# Varying a minibinder against an IrrE N-terminal-like domain

The starting design was a 65-residue minibinder that lay across two patches of its target, an IrrE N-terminal-like domain-containing protein from Microbacteriaceae. Every structure and outcome here reflects how a prediction model saw the interface, and none was measured at the bench.

Target sequence: MENWSNPSRKPRERGRAYDPYAHAEELGLAVIFRPLRVSHERWLPSAHTIVIQESLRSVHRRNALAHGIAHCVLGHEDDRPKHEVQADRFAASNLIDLDEFRAIARWAPDLEHLVAELGVTKRLARAFVAQHADLSRHADLA

Starting binder: QVYNTAGKSPAQLEEIAEEASRLNAEYEARGENELEQEDEEPEGAMTFTQMSVVAFGPEFLKQRQ

Here is the predicted structure of the unmutated complex.
């Protein structure tokens, strides 16, 4: 009687279970790996393609792809600093599950240990916490 | 290299790669560098602990002691 066996009803996972390659495939995105001089990734909206710096290690690669997906989903078409902040926060919301974050934060001695267990970059962990801080402030004002 | 082509030809992918490189060069010419910002905290920014207390409440710290 369990509905969990129905594959058409699978919600998108967050945190360690989130698969940005599967997500990119669902969005019809091309993902290619090439040398980039000063960027982890480039989102090219006219080509519906994410280009990732080919030298990135697996954690940075996964985080960069999630960041490029954020640009696609948010409809970013130009280079603006606020778009980078928005993309960081969106990517962090996919890469980090709040319950996993809290469970690790109970014992992790510092940020470095916390991000290693989460499998994310420090930048995105900070974006995750910043986004939650903003939501908490807005909820208090309502 | 492992990548998802999304049905694009090798020629299309090379054109896309060249465009990405050109845009990246323009980005660099403006003095911007995403790679260098990854590991540094801006001066005056809230610490991770400060942000965590704002986001999750002061009892977050009590559970760590």
């Amino acid at each position: 009687m369990e509905n969990w066996s129905n594959p058409s009803r699978k919600p998108r996972e967050r945190g360690r279970a989130y698969d940005p390659y599967a997500h990119a495939e669902e969005l019809g995105l091309a993902v290619i790996f090439r040398p980039l001089r000063v960027s982890h990734e480039r989102w090219l909206p006219s080509a519906h393609t994410i280009v990732i710096q080919e030298s990135l290690r697996s954690v940075h690669r996964r985080n960069a792809l999630a960041h490029g997906i954020a640009h696609c989903v948010l409809g970013h078409e130009d280079d603006r600093p606020k778009h980078e902040v928005q993309a960081d926060r969106f990517a962090a919301s996919n890469l980090i599950d709040l319950d996993e974050f809290r469970a690790i934060a109970r014992w992790a001695p510092d940020l470095e240990h916390l991000v290693a267990e989460l499998g994310v970059t420090k930048r995105l962990a900070r974006a995750f916490v910043a986004q939650h801080a903003d939501l908490s402030r807005h909820a208090d004002l309502a | 290299q492992v990548y998802n082509t999304a049905g694009k030809s090798p020629a299309q992918l090379e054109e896309i790669a060249e465009e990405a490189s050109r845009l990246n060069a323009e980005y660099e010419a403006r003095g911007e560098n995403e790679l260098e910002q990854e590991d540094e905290e801006p001066e005056g920014a809230m610490t991770f602990t400060q942000m965590s207390v704002v986001a999750f409440g002061p009892e977050f710290l009590k559970q760590r002691q």

At the first patch, the binder's N-terminal loop ran along the target strand at A30–F33, and helix 1 reached the target's L36–S39 loop. Binder N24 hydrogen-bonded to that loop, as did the backbones of E34 and L35 in the binder's long connecting loop. At the second patch, binder F48, M51, V54, A55 and F56 in helix 2, with F60 in helix 3, covered a largely hydrophobic surface on the target's C-terminal helices.

## 1. A20Y+N24D+E41Y

The combination A20Y+N24D+E41Y was predicted to leave binding about the same, so the starting design remained the current lead. In helix 1, A20 had touched target R42 and V51, and the larger tyrosine also reached target R34, L36 and L44. D24 kept the asparagine's hydrogen bonds. However, Y41 in the connecting loop gave up a salt bridge to target R126, and binder E14 and A17 lost contact with target R34. Gains and losses may have cancelled.

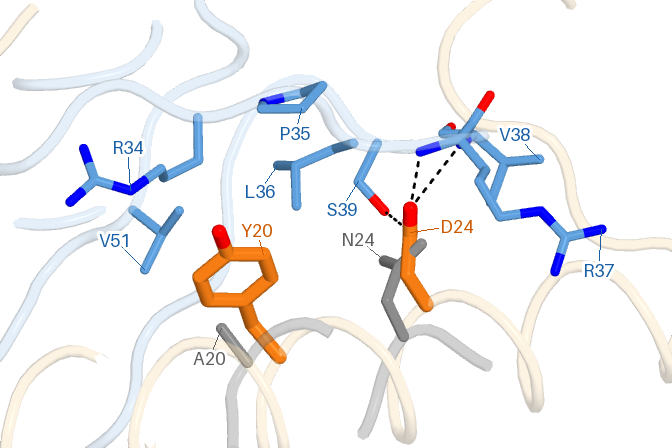
N24D and A20Y, with old side chains in gray and new ones in orange, beside target R34–S39 and V51 in blue. Each close-up shows one of several predicted models, with close polar atoms joined by dashes; the text goes by what most predictions agree on, which may be fewer bonds.

## 2. A6G+A17T+R64K

With A6G+A17T+R64K, the calculation showed no preference, and the current lead stayed. In the N-terminal loop, glycine lost most of the alanine's contact with target A30. In helix 1, T17 added a hydrogen bond to its position's packing against target R34, while binder E14 lost its salt bridge to that arginine. Near the C-terminus, K64 did not keep R64's hydrogen bond to the backbone of target A105.

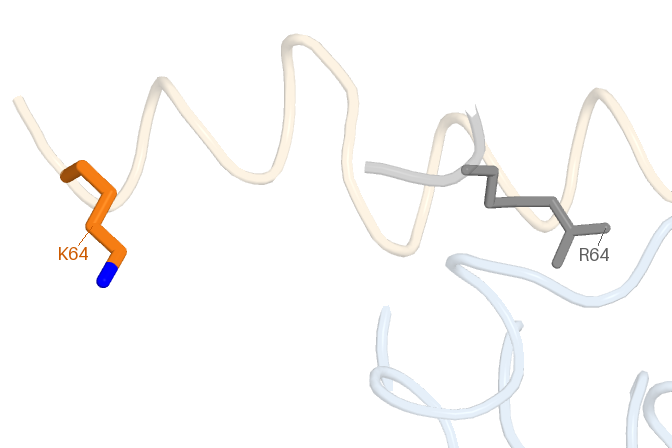
R64K, with the old binder laid onto the new pose and no target residue near enough to draw.

## 3. Y3V+I16W+N33V

The combination Y3V+I16W+N33V was predicted to diminish binding and was dropped. Y3 in the N-terminal loop had rested on target F33, I16 in helix 1 on target A47 and T49, and N33 in the connecting loop on target V38. The model could not place the variant reliably, so its new contacts were unknown. Tryptophan may have been too bulky, or valine too small to replace an aromatic ring, but no mutation could be blamed individually.

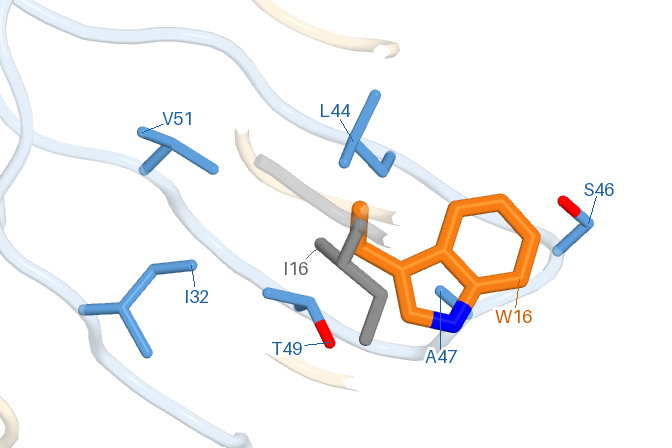
I16W among target I32, L44, S46, A47, T49 and V51.

## 4. R64L

R64L was predicted to be tolerated, without displacing the current lead. Leucine exchanged the arginine's hydrogen bond to the backbone of target A105 for packing on the same residue. Elsewhere, binder E41 lost its salt bridge to target R126. Together with the earlier lysine, this suggested that the tail's hydrogen bond was dispensable.

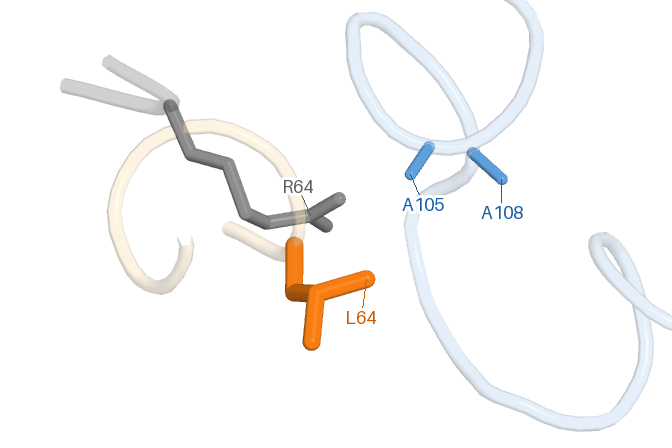
R64L beside target A105 and A108, with the old binder laid onto the new pose.

## 5. A20G+L23D+E34A

A20G+L23D+E34A made the design less likely to bind, by the model, and was not kept. In helix 1, A20 had sat against target R42 and V51, while L23 only grazed target R42 and L44. E34 in the connecting loop had paired with the backbone of target V38 and touched target S39. No reliable placement emerged for the variant. Glycine and aspartate both form helices poorly, so a destabilized helix 1 was plausible, though unproven.

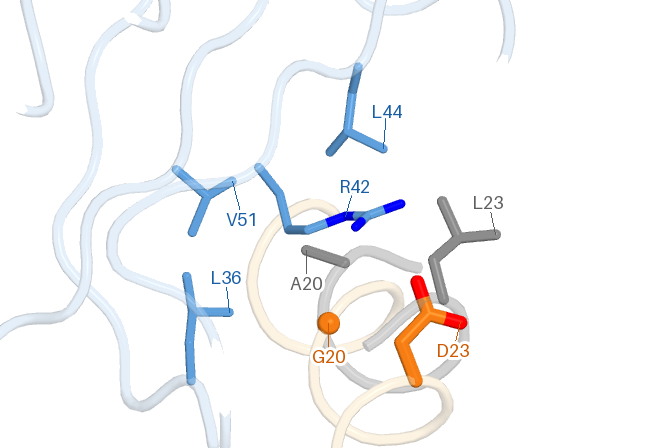
A20G and L23D near target L36, R42, L44 and V51, with the variant laid onto the earlier pose.

## 6. E14A

E14A was expected neither to help nor to hurt, and glutamate was retained. Shortening this helix 1 side chain removed its salt bridge to target R34 and left no lasting contact. Exposed salt bridges often contribute little because water solvates the separated charges well, which may have applied here.

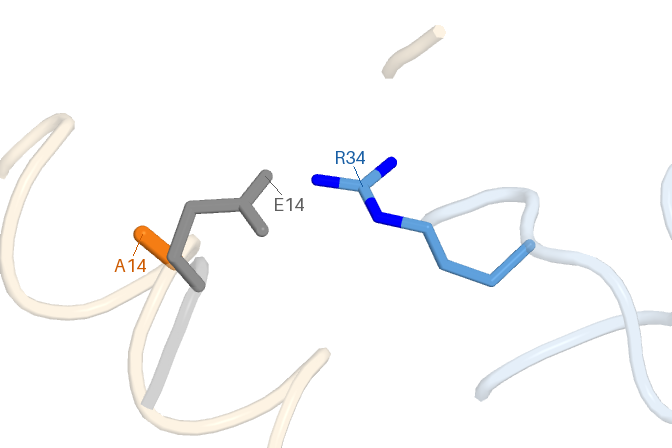
E14A beside target R34.

## 7. N33F

The calculation placed N33F about level with the current lead, which stayed. Asparagine in the connecting loop had touched target V38, whereas phenylalanine found no steady partner. Binder N24 lost its hydrogen bonds to the backbone of target R37 and V38, and binder E34 lost its own to V38. Binder Y27 gained contact with target D79, but the contacts did not clearly explain why the losses cost so little.

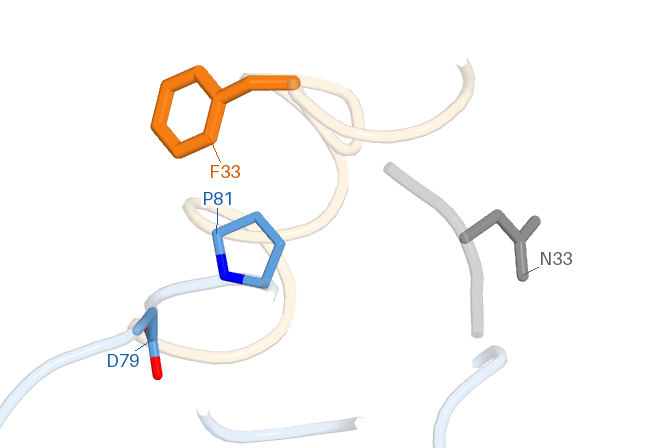
N33F with target D79 and P81, the old binder laid onto the new pose.

## 8. E34T

For E34T, predicted binding was essentially unchanged, and the mutation was not carried forward. Threonine still hydrogen-bonded to the backbone of target V38. It lost the glutamate's packing on target S39 but also removed a negative charge near target E84. Any relief may have been offset, since binder N24 again let go of the backbone of target R37 and V38.

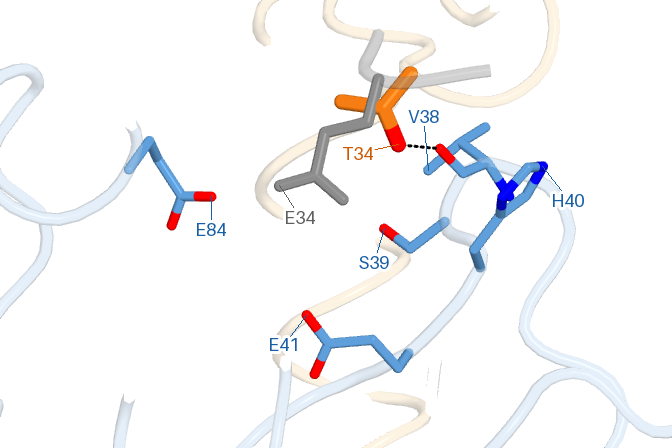
E34T near target V38, S39, H40, E41 and E84.

## 9. N24D

On its own, N24D was predicted to boost binding, and the variant became the current lead. Aspartate kept this helix 1 position's packing on target L36 and its hydrogen bonds to the backbone of target R37 and V38 and the side chain of S39. It also engaged the backbone of target S39. A carboxylate accepts hydrogen bonds through both oxygens, so it probably suited the loop's backbone NH groups better than an amide did. In variant 1, the accompanying mutations may have masked this benefit.

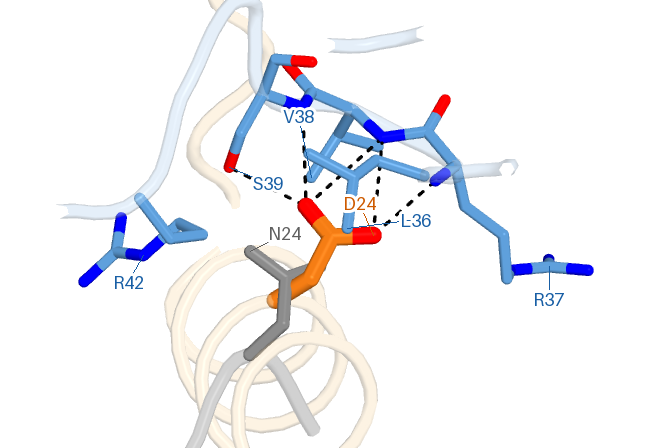
N24D beside target L36, R37, V38, S39 and R42.

## 10. E32M

E32M was neither favored nor disfavored by the calculation, leaving the N24D design as the current lead. Glutamate and methionine alike only brushed target V38 from the connecting loop, so the more hydrophobic side chain apparently had little surface to bury.

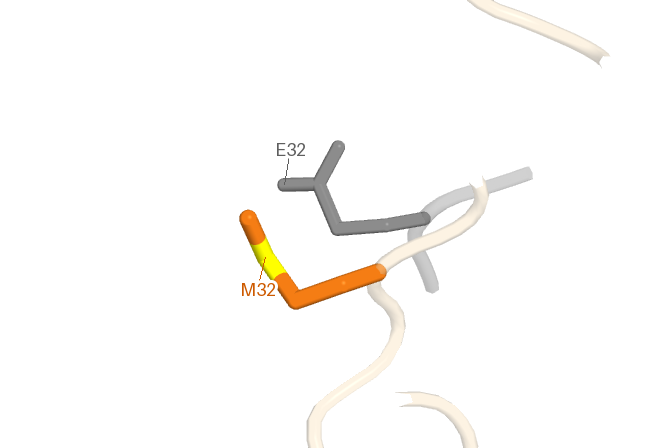
E32M, with no target residue near enough to draw.

## 11. L23A+E32H+E41D

By the model, L23A+E32H+E41D was about as likely to bind as the current lead, and it was set aside. A23 in helix 1 and H32 in the connecting loop stayed at the fringe of the interface, like the residues they replaced. The shorter D41 preserved the salt bridge to target R126. Tolerance of alanine at binder position 23 suggested that losing the leucine did not alone explain variant 5.

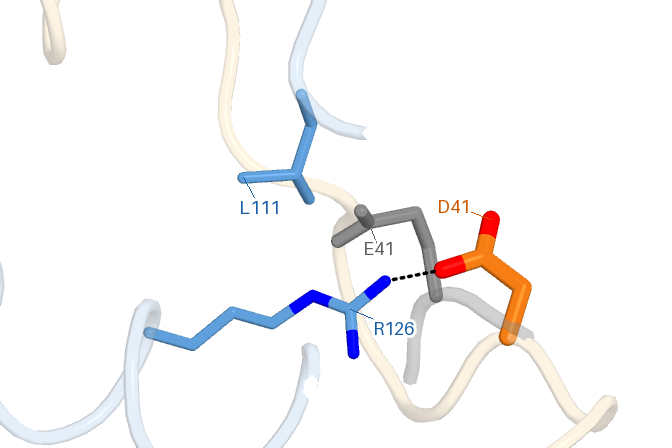
E41D beside target L111 and R126.

## 12. E40Q+A55M+Q63T

E40Q+A55M+Q63T was expected to make little difference, and the current lead held. In helix 2, A55 had touched target H132 and A133, whereas methionine extended among target F101, F128, V129 and H132. In helix 3, T63 lost the glutamine's packing on target A105 and R106 and its hydrogen bond to the R106 backbone. Q40 in the connecting loop lost a faint contact with target R126. These losses may have balanced the deeper packing.

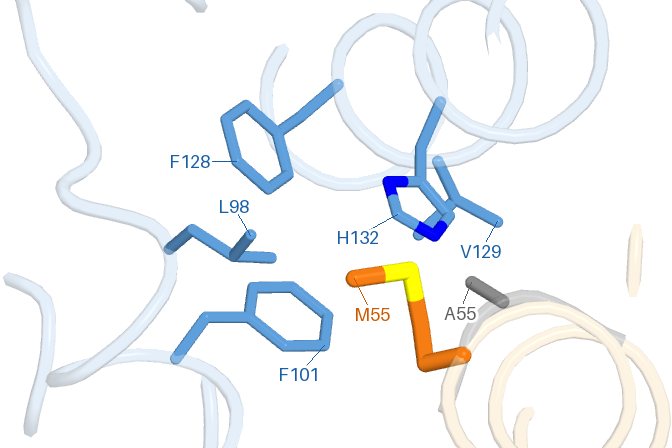
A55M among target L98, F101, F128, V129 and H132, with the old binder laid onto the new pose.

## 13. T5S+S21Q+Y27A

T5S+S21Q+Y27A was favored by the calculation, and all three mutations joined N24D in the current lead. In helix 1, S21 had scarcely reached target P35 and L36, but the longer glutamine hydrogen-bonded to the P35 backbone. A27 gave up most of the tyrosine's packing on target V38, and S5 in the N-terminal loop remained only lightly against target A30. Binder Q1 gained hydrogen bonds to target F33 and R34. The glutamine's reach was a plausible cause, although no variant isolated it.

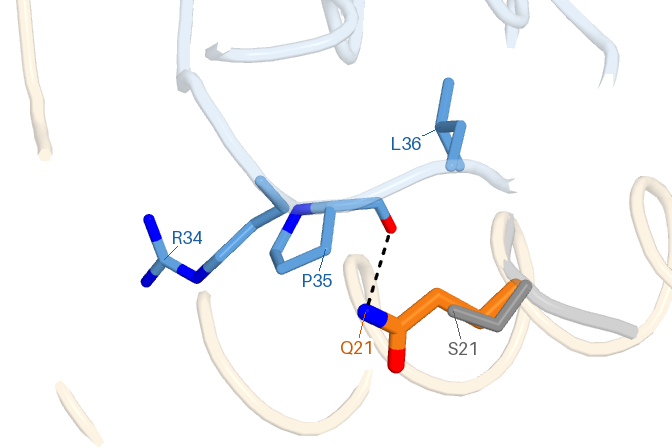
S21Q beside target R34, P35 and L36.

## 14. E14K+Q21E+A55M

Adding E14K+Q21E+A55M left predicted binding about where it was, so none was adopted. Along helix 1, K14 lost the salt bridge to target R34, and E21 took it over while giving up the hydrogen bond to target P35. M55 again reached target F101, F128 and V129, but binder F48 lost contact with F101. The variant seemed mainly to redistribute interactions.

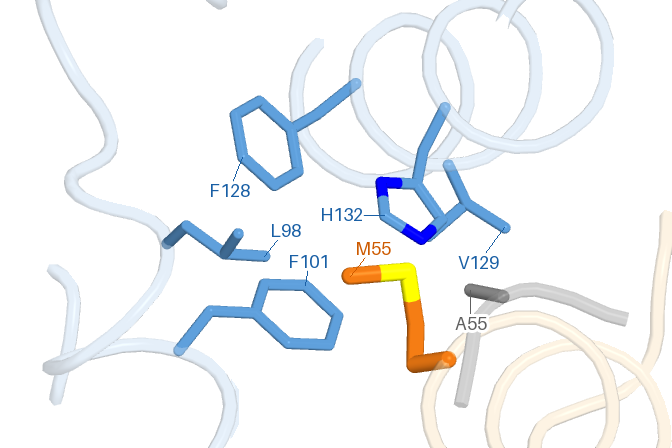
A55M with target L98, F101, F128, V129 and H132, the old binder overlaid on the new pose.

## 15. F60S

F60S was predicted to be tolerated, though the current lead kept its phenylalanine. The ring in helix 3 had rested on target A105, and serine made no stable contact. Binder F48 also left target F101, L111 and L114, while binder M46 and V54 settled against target V129. Such repacking may have compensated for the missing ring.

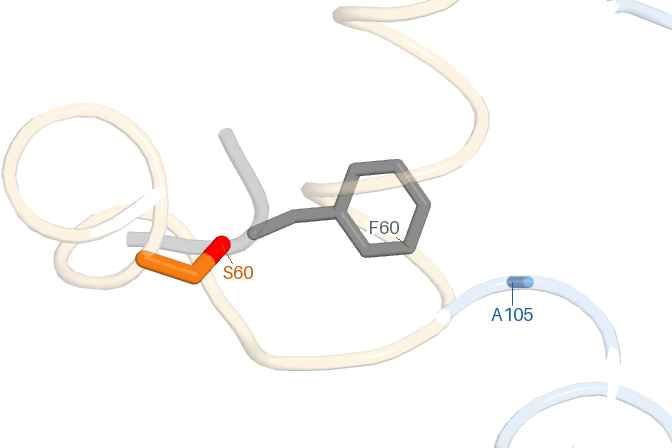
F60S beside target A105.

## 16. A6G+S52L+A55M

A6G+S52L+A55M was predicted to be advantageous and became the current lead. In helix 2, M55 once more extended from the alanine's site to target F101, F128 and V129. Position 52 traded a glancing contact with target V129 for equally light ones with target F101 and A105, and G6 in the N-terminal loop loosened from target A30. Binder F48 left target F101 and gained A108, while binder M46 met target V129. Both A6G and A55M had appeared in neutral variants, so the gain may have required L52, or simply the absence of offsetting mutations.

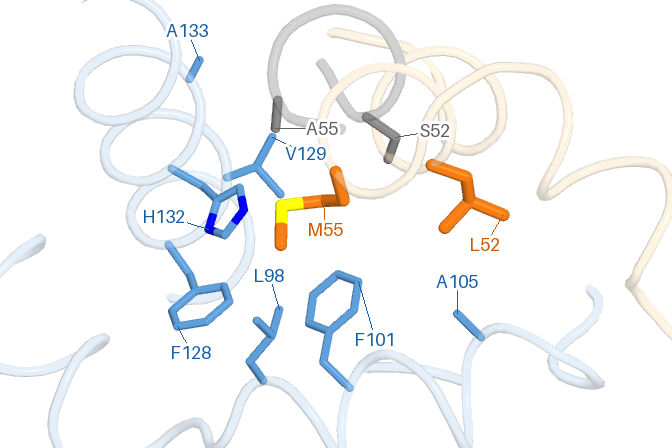
A55M and S52L among target L98, F101, A105, F128, V129, H132 and A133.

## The resulting design

Variant 16 was the best overall, carrying T5S+A6G+S21Q+N24D+Y27A+S52L+A55M. By the model, it was far more likely to bind than the starting design, and its interface was predicted with confidence.

Final binder: QVYNSGGKSPAQLEEIAEEAQRLDAEAEARGENELEQEDEEPEGAMTFTQMLVVMFGPEFLKQRQ

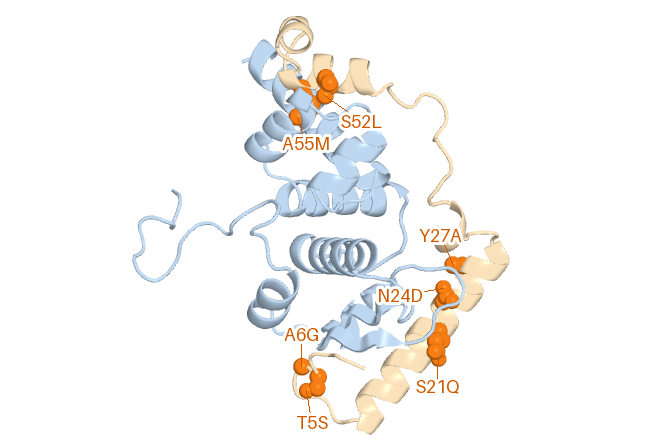
The whole final complex, with the target in pale blue, the binder in pale orange and side chains that differ from the start as orange spheres.

## What this target wants from a binder

At the target's P35–S39 loop, the predictions favored side chains that hydrogen-bond to exposed backbone. Aspartate at binder position 24 was the clearest case and the only mutation predicted to help alone. Glutamine at 21 fitted the same pattern, though it came in a combination. Binder Y3, N4, I16 and A20 lined the neighboring strands and turn, and the backbone of binder positions 34 and 35 paired with target V38.

On the target's helical patch, the favored design used hydrophobic side chains: binder F48, M51 and F56, with M55 reaching toward target F101 and F128 and L52 alongside. Methionine at 55 did not guarantee a predicted gain.

Removing or relocating the salt bridge to target R34 made little computed difference, as did adding hydrophobic groups at binder loop positions 32 and 33. The predictions disfavored a combination that shrank binder Y3 while enlarging I16, and another that put glycine and aspartate into helix 1. Although the individual causes were unresolved, they favored keeping an aromatic residue at 3, a moderately sized hydrophobic one at 16, and helix-compatible residues at 20 and 23.